The site on the DUF2795 domain-containing protein from Microbacterium posed a problem of mixed chemistry: its helices and loops set hydrophobic side chains among charged ones and exposed backbone. An antibody had to cover the former while replacing the water it stripped from the polar groups.

Target sequence: MRHHSPHTSTLESAAHERLLGTLRSIDYPATKDDLLRIAVLDHLEVPTIDAIHELPTRDYHGISEVLKEIALD

Starting antibody Fv: VH: EVQLVESGGGLVQPGGSLRLSCAASGFTLSDFNMHWVRQAPGKGLEWVASIQFLLGTTYYADSVKGRFTISADTSKNTAYLQMNSLRAEDTAVYYCARLAKGGAFDYWGQGTLVTVSS VL: DIQMTQSPSSLSASVGDRVTITCRASQSISDYLAWYQQKPGKAPKLLIYSASTLQSGVPSRFSGSRSGTDFTLTISSLQPEDFATYYCQQSDSSPKTFGQGTKVEIK

Predicted starting complex, target first:
């Protein structure tokens, strides 16, 4: 599991921005399955989809809650 | 050019029904979540309902749940708000708005006035 | 539901003044806050999203900032066209909720 770094790469930034776009585009509460379905439909990157697969199975009530739990390498 | 045009507002008695329309142009409606937001005369903004096309889900404010239904006809690029069992407190200008990827409403229609009066 | 508390409810200001409007969220919403301007008889217009990102076409005299759950809209030098009502809106979670509005009037 990776701690958020103060350093940003272009590829990590682009993937992160697309994830944020997806998370902002849905209404909450959302289940892990809802997050997976919308991520696939929005064509997010495989590492991002893998990180969503690793989320605890529960309802998520907002973007902040999802990002708190999501692990990006 | 992105445009949203609401229609269908009017004067109705309590307990009555109206159907509002939101015709979209300049973008494909089903690519975005669409929302209805209302504003009572002289008051602030209140979210009413949304439709999320990709997941096929709809959401409602507690104040309208069971009485209002959001829907769409994608072949007409138009969203709808069916309002049943209308009450005086439903009197407002009703806006449709598009949810941008930034999570904010980047385009709004001009609004359509619904007046519920006994 | 996340409550958004705006202050002040109204203010009077002169052209050229620096104007500050605040909005407090009842819980953490990270940066997921928008600001809107609304003139009488018109739909709201998006000014700022993600707390501090200026919407395209919005003058640079508008800026937004965040400190924890407190958010600020600043107009650095008020212009005649800026007399309007301003609303904040949280975009973290559903239902999306608005502050009650701040009316900016000519002094």
């Amino acid at each position: 599991m990776r701690h958020h770094s103060p350093h940003t790469s272009t590829l990590e930034s682009a993937a992160h921005e697309r994830l944020l776009g997806t998370l902002r585009s849905i209404d909450y509460p959302a289940t892990k399955d809802d997050l997976l379905r919308i991520a696939v439909l929005d064509h997010l990157e495989v590492p991002t989809i893998d990180a969503i697969h690793e989320l605890p199975t529960r309802d998520y009530h907002g973007i902040s809650e999802v990002l708190k739990e999501i692990a990006l390498d | 050019e992105v445009q949203l045009v609401e229609s269908g507002g009017g004067l109705v008695q309590p307990g009555g029904s109206l159907r509002l329309s939101c015709a979209a142009s300049g973008f494909t409606l089903s690519d975005f979540n669409m929302h209805w937001v209302r504003q009572a005369p002289g008051k602030g903004l209140e979210w009413v309902a949304s439709i999320q096309f990709l997941l096929g889900t709809t959401y409602y404010a507690d104040s309208v749940k069971g009485r209002f239904t959001i829907s769409a006809d994608t072949s007409k690029n138009t969203a709808y708000l069916q309002m049943n069992s209308l009450r005086a407190e439903d009197t407002a200008v009703y806006y449709c708005a598009r949810l941008a990827k930034g999570g904010a409403f980047d385009y709004w229609g001009q609004g359509t006035l619904v007046t519920v009066s006994s | 539901d996340i409550q958004m508390t705006q202050s002040p409810s109204s203010l009077s200001a002169s052209v050229g003044d620096r104007v500050t409007i605040t909005c407090r969220a009842s819980q953490s919403i990270s940066d997921y806050l928008a600001w809107y301007q609304q003139k009488p008889g018109k739909a709201p217009k998006l000014l700022i999203y993600s707390a501090s990102t200026l919407q395209s076409g919005v003058p640079s005299r508008f800026s937004g900032s965040r400190s924890g759950t407190d958010f600020t809209l600043t107009i650095s030098s008020l212009q005649p066209e800026d007399f309007a009502t301003y609303y904040c809106q949280q975009s973290d979670s559903s239902p999306k909720t608005f502050g009650q509005g701040t009316k900016v009037e000519i002094k």

All structures and outcomes here are computed predictions, plausible but untested. Binder residues carry HC (heavy chain) or LC (light chain), unprefixed residues are the target's, and numbering is sequential along each chain. Each step was made on, and compared with, the best design so far, called the parent.

Step 1 paired HC p.Leu54Arg with LC p.Asp92Glu, and computed binding went up sharply. HC Arg54 kept leucine's packing against Ile38 and Leu41 while adding a salt bridge to Asp42 and hydrogen bonds to Ser25, as suits a hydrocarbon stem with a charged tip. LC Glu92 retained hydrogen bonds to Ile63 and Ser64 and extended its packing to Gly62 and Ile63. Either change could have driven the gain, and both were carried forward.

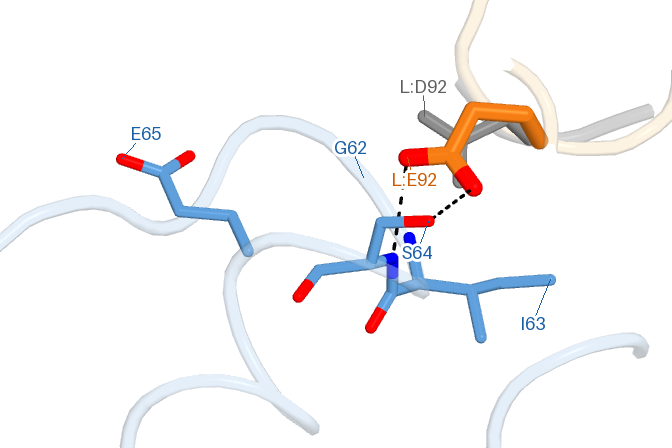
LC p.Asp92Glu beside Gly62, Ile63 and Ser64, with the old side chain gray, the new one orange and target residues blue. The close-ups each come from a single predicted structure, whose polar contacts are dashed; a bond that most other predictions lack is treated as absent in the text.

Step 2 combined HC p.Asn33Tyr, HC p.Arg54Gly and HC p.Lys101Arg. Predicted affinity decreased greatly, and no reliable pose emerged. HC Asn33 had hydrogen-bonded to Ser25 and Asp27, and glycine could supply neither the packing nor the charge of HC Arg54, so either loss may have mattered.

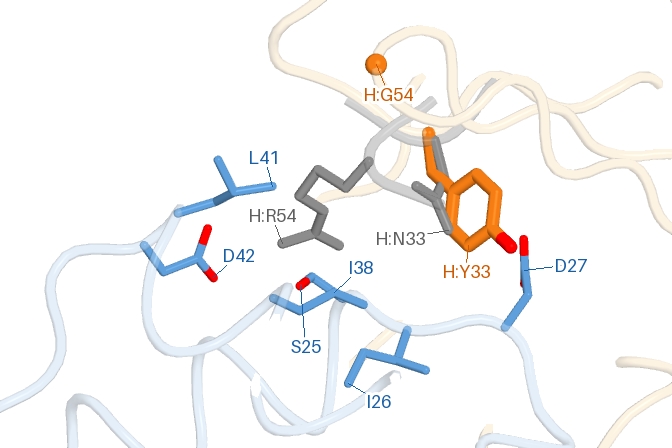
HC p.Asn33Tyr and HC p.Arg54Gly, overlaid on the parent's pose near Ser25, Asp27, Ile38 and Asp42.

With HC p.Lys101Met, LC p.Asp31Gln and LC p.Glu92Thr in step 3, computed binding went far down. The antibody could not be placed with confidence. Of the replaced residues, only LC Glu92 had made substantial contacts, making its replacement by a short, branched threonine a plausible cause.

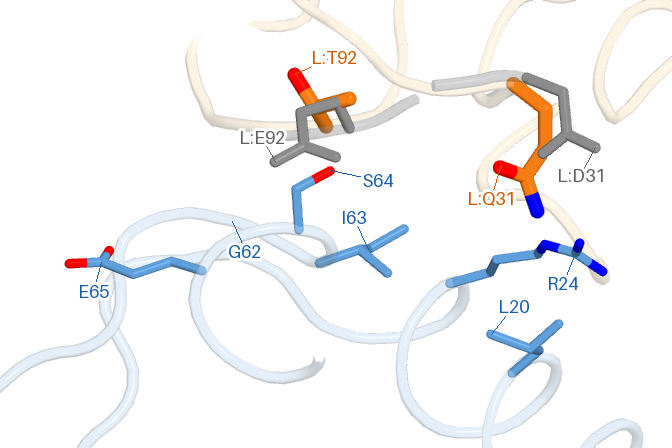
LC p.Glu92Thr and LC p.Asp31Gln, superposed on the parent's pose with Arg24, Ile63 and Ser64.

Step 4 introduced HC p.Gly103Leu, LC p.Ser91Thr and LC p.Ser93Gly, and predicted affinity decreased steeply. All three original residues had only grazed the target. HC Leu103 now packed against Arg24, but light contacts with Gly62 and Ile63 faded and HC Arg54 lost its bond to the Ser25 backbone. These small shifts hardly explained so large a drop.

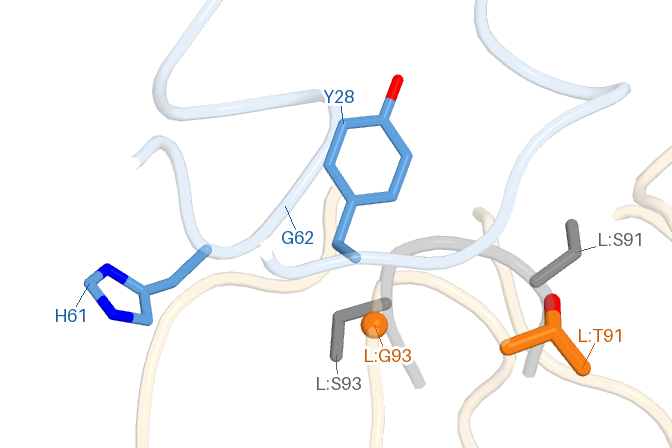
LC p.Ser93Gly and LC p.Ser91Thr with Tyr28, His61 and Gly62.

In step 5, HC p.Gly102Asn, HC p.Ala104Gly and LC p.Lys96Arg brought a large increase in predicted affinity. Where lysine had scarcely reached the target, LC Arg96 formed a salt bridge with Asp27 and hydrogen bonds to the Arg24 and Ile26 backbone, probably because its broad guanidinium can serve several acceptors at once. The backbones of HC Asn102 and HC Lys101 also bonded to Arg24, while HC Gly104 made no stable contact. Bonds from HC His35 to Asp27 and from HC Arg54 to the Ser25 backbone were lost. All three changes entered the parent.

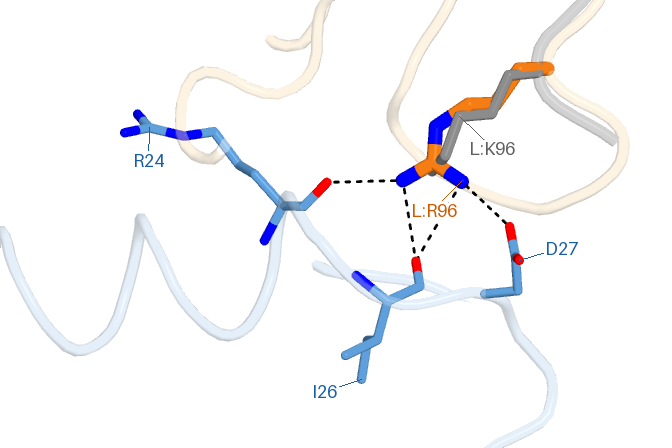
LC p.Lys96Arg with Arg24, Ile26 and Asp27.

Step 6 tried HC p.Leu99Ile, HC p.Gly103Arg and LC p.Tyr32Lys; computed binding went down heavily, leaving no dependable pose. In the parent, HC Leu99 had rested on Ser25 and LC Tyr32 on Ile63. Losing the aromatic ring, or adding positive charge near Arg24, may have been costly.

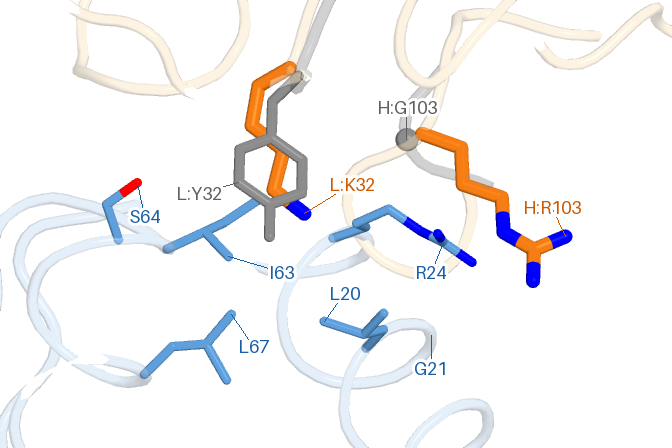
LC p.Tyr32Lys and HC p.Gly103Arg, placed on the parent's pose with Arg24, Ile63 and Leu67.

After HC p.Gly103Asn, LC p.Ser50Thr and LC p.Arg96Pro in step 7, predicted affinity decreased markedly. HC Asn103 and LC Thr50 both gained packing against Arg24, but LC Pro96, with no charge or hydrogen-bond donor, lost the arginine's salt bridge and backbone bonds. That loss likely outweighed the new packing.

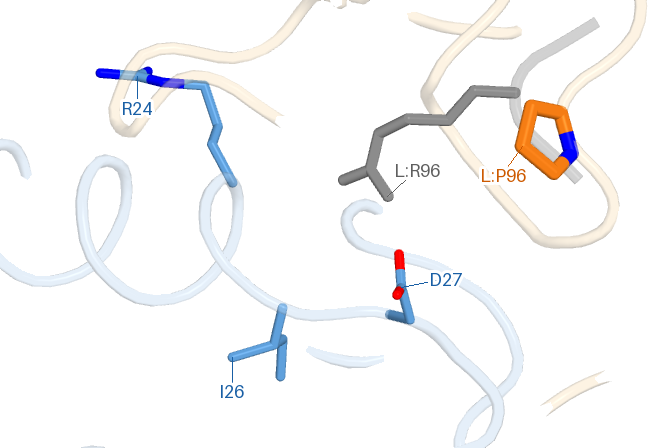
LC p.Arg96Pro with Arg24, Ile26 and Asp27.

Step 8 brought in HC p.Arg54Lys, HC p.Tyr59Phe and LC p.Glu92Trp, which sent computed binding far down. The pose was too uncertain to read. Tryptophan may have crowded the Gly62 to Ser64 stretch that glutamate had fitted, though altered contacts with Asp42 or the Asp27 loop could also have contributed.

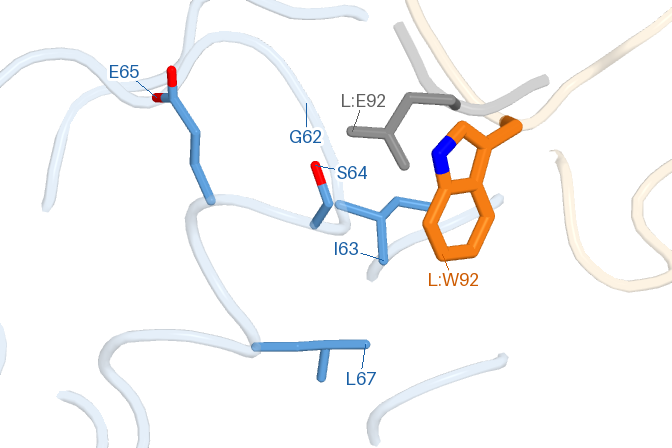
LC p.Glu92Trp with Gly62, Ile63, Ser64 and Leu67.

Step 9 comprised HC p.Leu55Ile, HC p.Ala100Val and LC p.Arg96Tyr. The decrease in predicted affinity was large. HC Ile55 traded contact with Arg37 for Ile26, and HC Val100 remained peripheral. LC Tyr96 lay against Asp27 and bonded to the Tyr28 backbone but could not replace the salt bridge, again suggesting that charge mattered there.

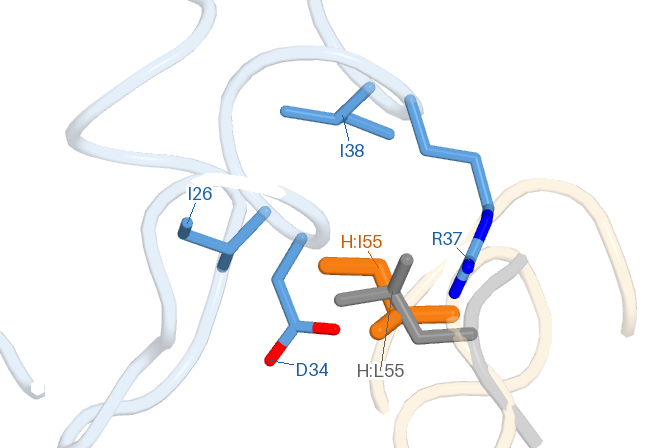
HC p.Leu55Ile among Ile26, Asp34, Arg37 and Ile38.

With HC p.Asn33Lys, HC p.Gly103Ala and LC p.Glu92Thr in step 10, computed binding went down sharply. No trustworthy complex was obtained. The changes replaced hydrogen-bonding partners of both Asp27 and Ser64, so they may have disturbed two parts of the site together.

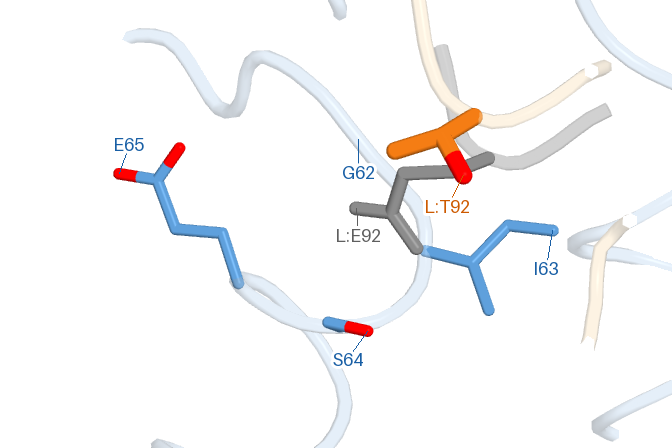
LC p.Glu92Thr, overlaid on the parent's pose beside Gly62, Ile63 and Ser64.

Step 11 joined HC p.Leu55Ile, HC p.Leu99Ala and LC p.Ser94Pro, and predicted affinity decreased greatly, with no credible placement. Alanine may have been too short to reach Ser25 as leucine had, and proline may have distorted the loop where LC Ser94 had bonded to Tyr28.

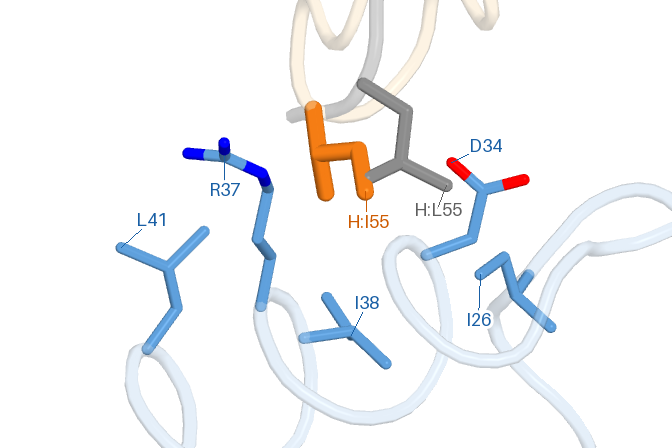
HC p.Leu55Ile with Asp34, Arg37, Ile38 and Leu41.

In step 12, HC p.Gln52Arg, HC p.Lys101Tyr and LC p.Glu92Asp drove computed binding far down. HC Arg52 lost glutamine's bond to the Asp27 backbone, HC Tyr101 reached Thr22 but gave up the Asp42 salt bridge and the bond to Arg24, and the shorter LC Asp92 kept its hydrogen bonds without the packing. No single change could be blamed.

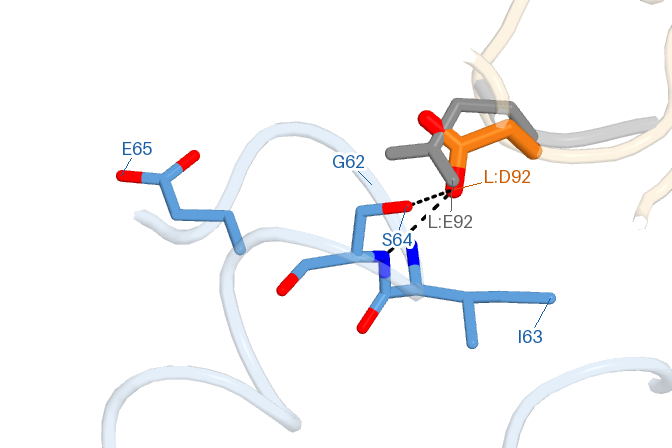
LC p.Glu92Asp beside Gly62, Ile63 and Ser64.

Step 13 combined HC p.Lys101Tyr, LC p.Tyr32Phe and LC p.Ser94Asn. Predicted affinity increased. This time HC Tyr101 spread over Gly21, Thr22, Ser25 and Asp42, exchanging lysine's salt bridge for a hydrogen bond, so its fit apparently depended on the accompanying changes. LC Phe32, lacking the hydroxyl, packed against Arg24 and Leu67 as well as Ile63. LC Asn94 preserved serine's Tyr28 contacts and added a bond to Asp27, which HC His35 also re-engaged. The trio was carried forward.

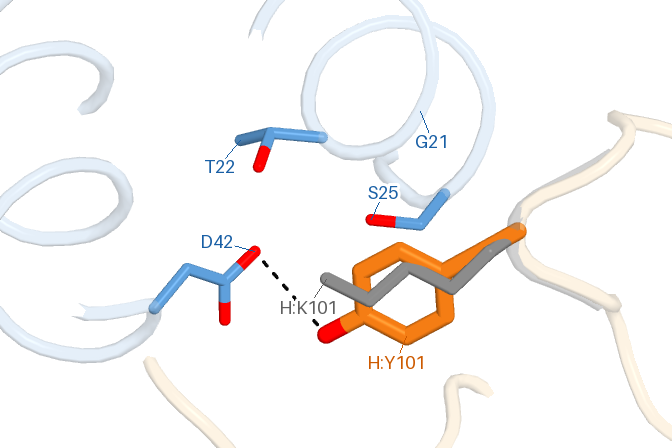
HC p.Lys101Tyr with Gly21, Thr22, Ser25 and Asp42.

Step 14 paired HC p.Gln52Arg with HC p.Gly103Leu, and computed binding went down steeply. The pose was unresolved. Both changes added bulk, one where glutamine had bonded to the Asp27 backbone and one beside Arg24, so crowding was a possible reason.

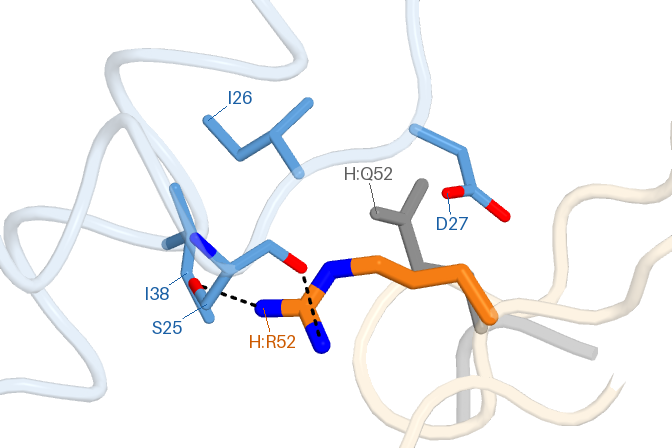
HC p.Gln52Arg near Ser25, Ile26, Asp27 and Ile38.

Following HC p.Ser50Arg, LC p.Ser30Asp and LC p.Asn94Thr in step 15, predicted affinity decreased. HC Arg50 turned serine's hydrogen bond with Asp27 into a salt bridge, but Asp27 lost its bonds to HC Asn33, HC His35 and LC position 94. The added charge seemingly did not repay the disrupted network. LC Asp30, like serine, only brushed Ser64.

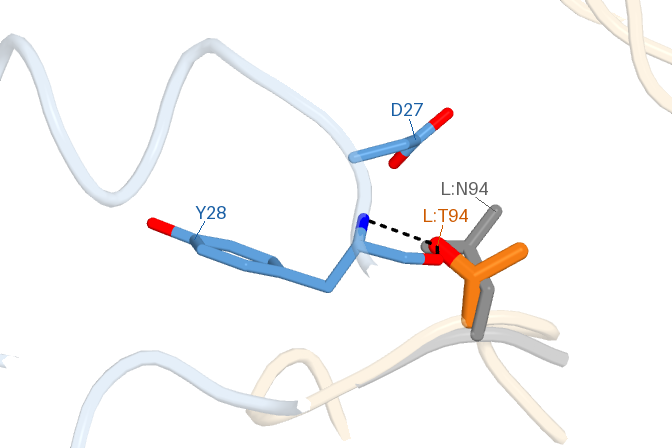
LC p.Asn94Thr beside Asp27 and Tyr28.

Step 16 made HC p.Leu55Phe, HC p.Leu99Phe and HC p.Tyr101Thr, and computed binding went down by a wide margin. HC Phe55 kept leucine's partners, but HC Phe99 left Ser25 and the small HC Thr101 retained only Ser25 from tyrosine's broad footprint. Lost coverage of that helix was a likely cause.

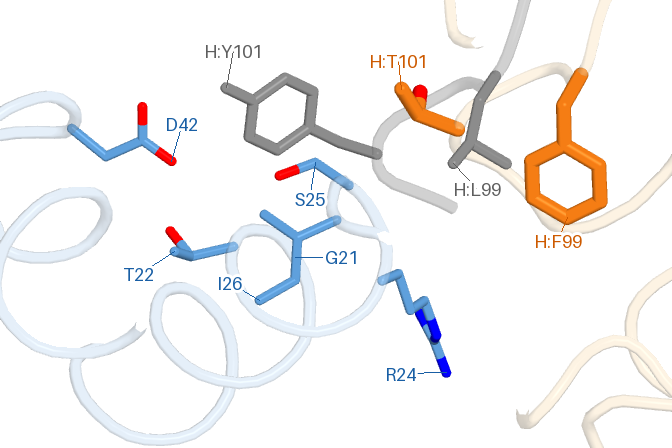
HC p.Tyr101Thr and HC p.Leu99Phe with Gly21, Thr22, Arg24, Ser25 and Asp42.

In step 17, HC p.Tyr101Glu, LC p.Ser30Ile and LC p.Phe32Tyr decreased predicted affinity. HC Glu101 kept only its backbone bond to Arg24, perhaps because Asp42 repelled its carboxylate. LC Ile30 gained packing on Ser64, while LC Tyr32 lost contact with Leu67.

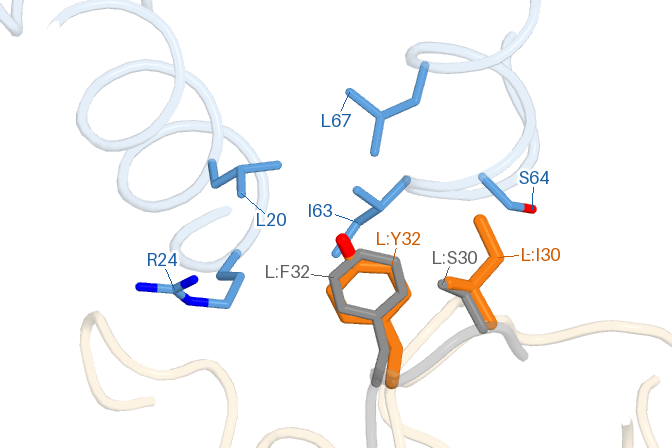
LC p.Phe32Tyr and LC p.Ser30Ile with Arg24, Ile63, Ser64 and Leu67.

The best design was that of step 13, with a confidently modelled interface and predicted affinity far above the start. It carried the changes from steps 1, 5 and 13.

Final design: VH: EVQLVESGGGLVQPGGSLRLSCAASGFTLSDFNMHWVRQAPGKGLEWVASIQFRLGTTYYADSVKGRFTISADTSKNTAYLQMNSLRAEDTAVYYCARLAYNGGFDYWGQGTLVTVSS VL: DIQMTQSPSSLSASVGDRVTITCRASQSISDFLAWYQQKPGKAPKLLIYSASTLQSGVPSRFSGSRSGTDFTLTISSLQPEDFATYYCQQSESNPRTFGQGTKVEIK

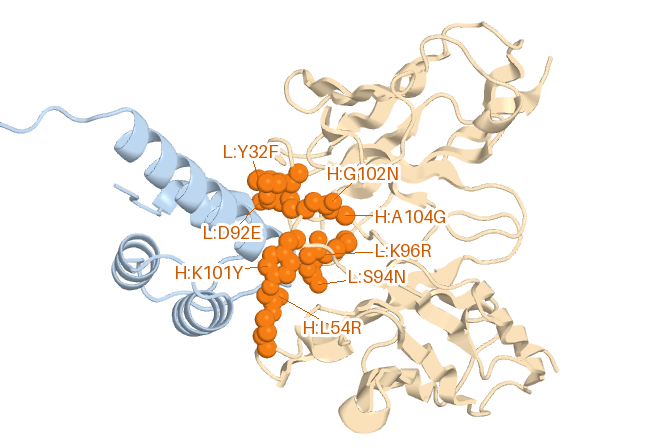
The whole final complex, with the target pale blue, the binder pale orange and side chains differing from the start as orange spheres.

Because changes always came in groups, the preferences at single positions remained inferences. The predictions favored surrounding Asp27 with the positive charge of LC Arg96 and neutral hydrogen-bond partners: HC Asn33, HC His35, HC Ser50, HC Gln52 and LC Asn94, with HC Tyr59 packed along the same loop. On the Asp34 to Asp42 helix, they favored hydrophobic HC Leu55 and the combined packing and charge of HC Arg54. HC Leu99 and the broad ring of HC Tyr101 suited the surface around Ser25, while LC Phe32 and LC Glu92 suited that around Ile63. The predictions argued against long cationic residues at HC positions 33, 50 and 52, against replacing HC Gly103, and against giving up HC Arg54, LC Glu92 or LC Arg96.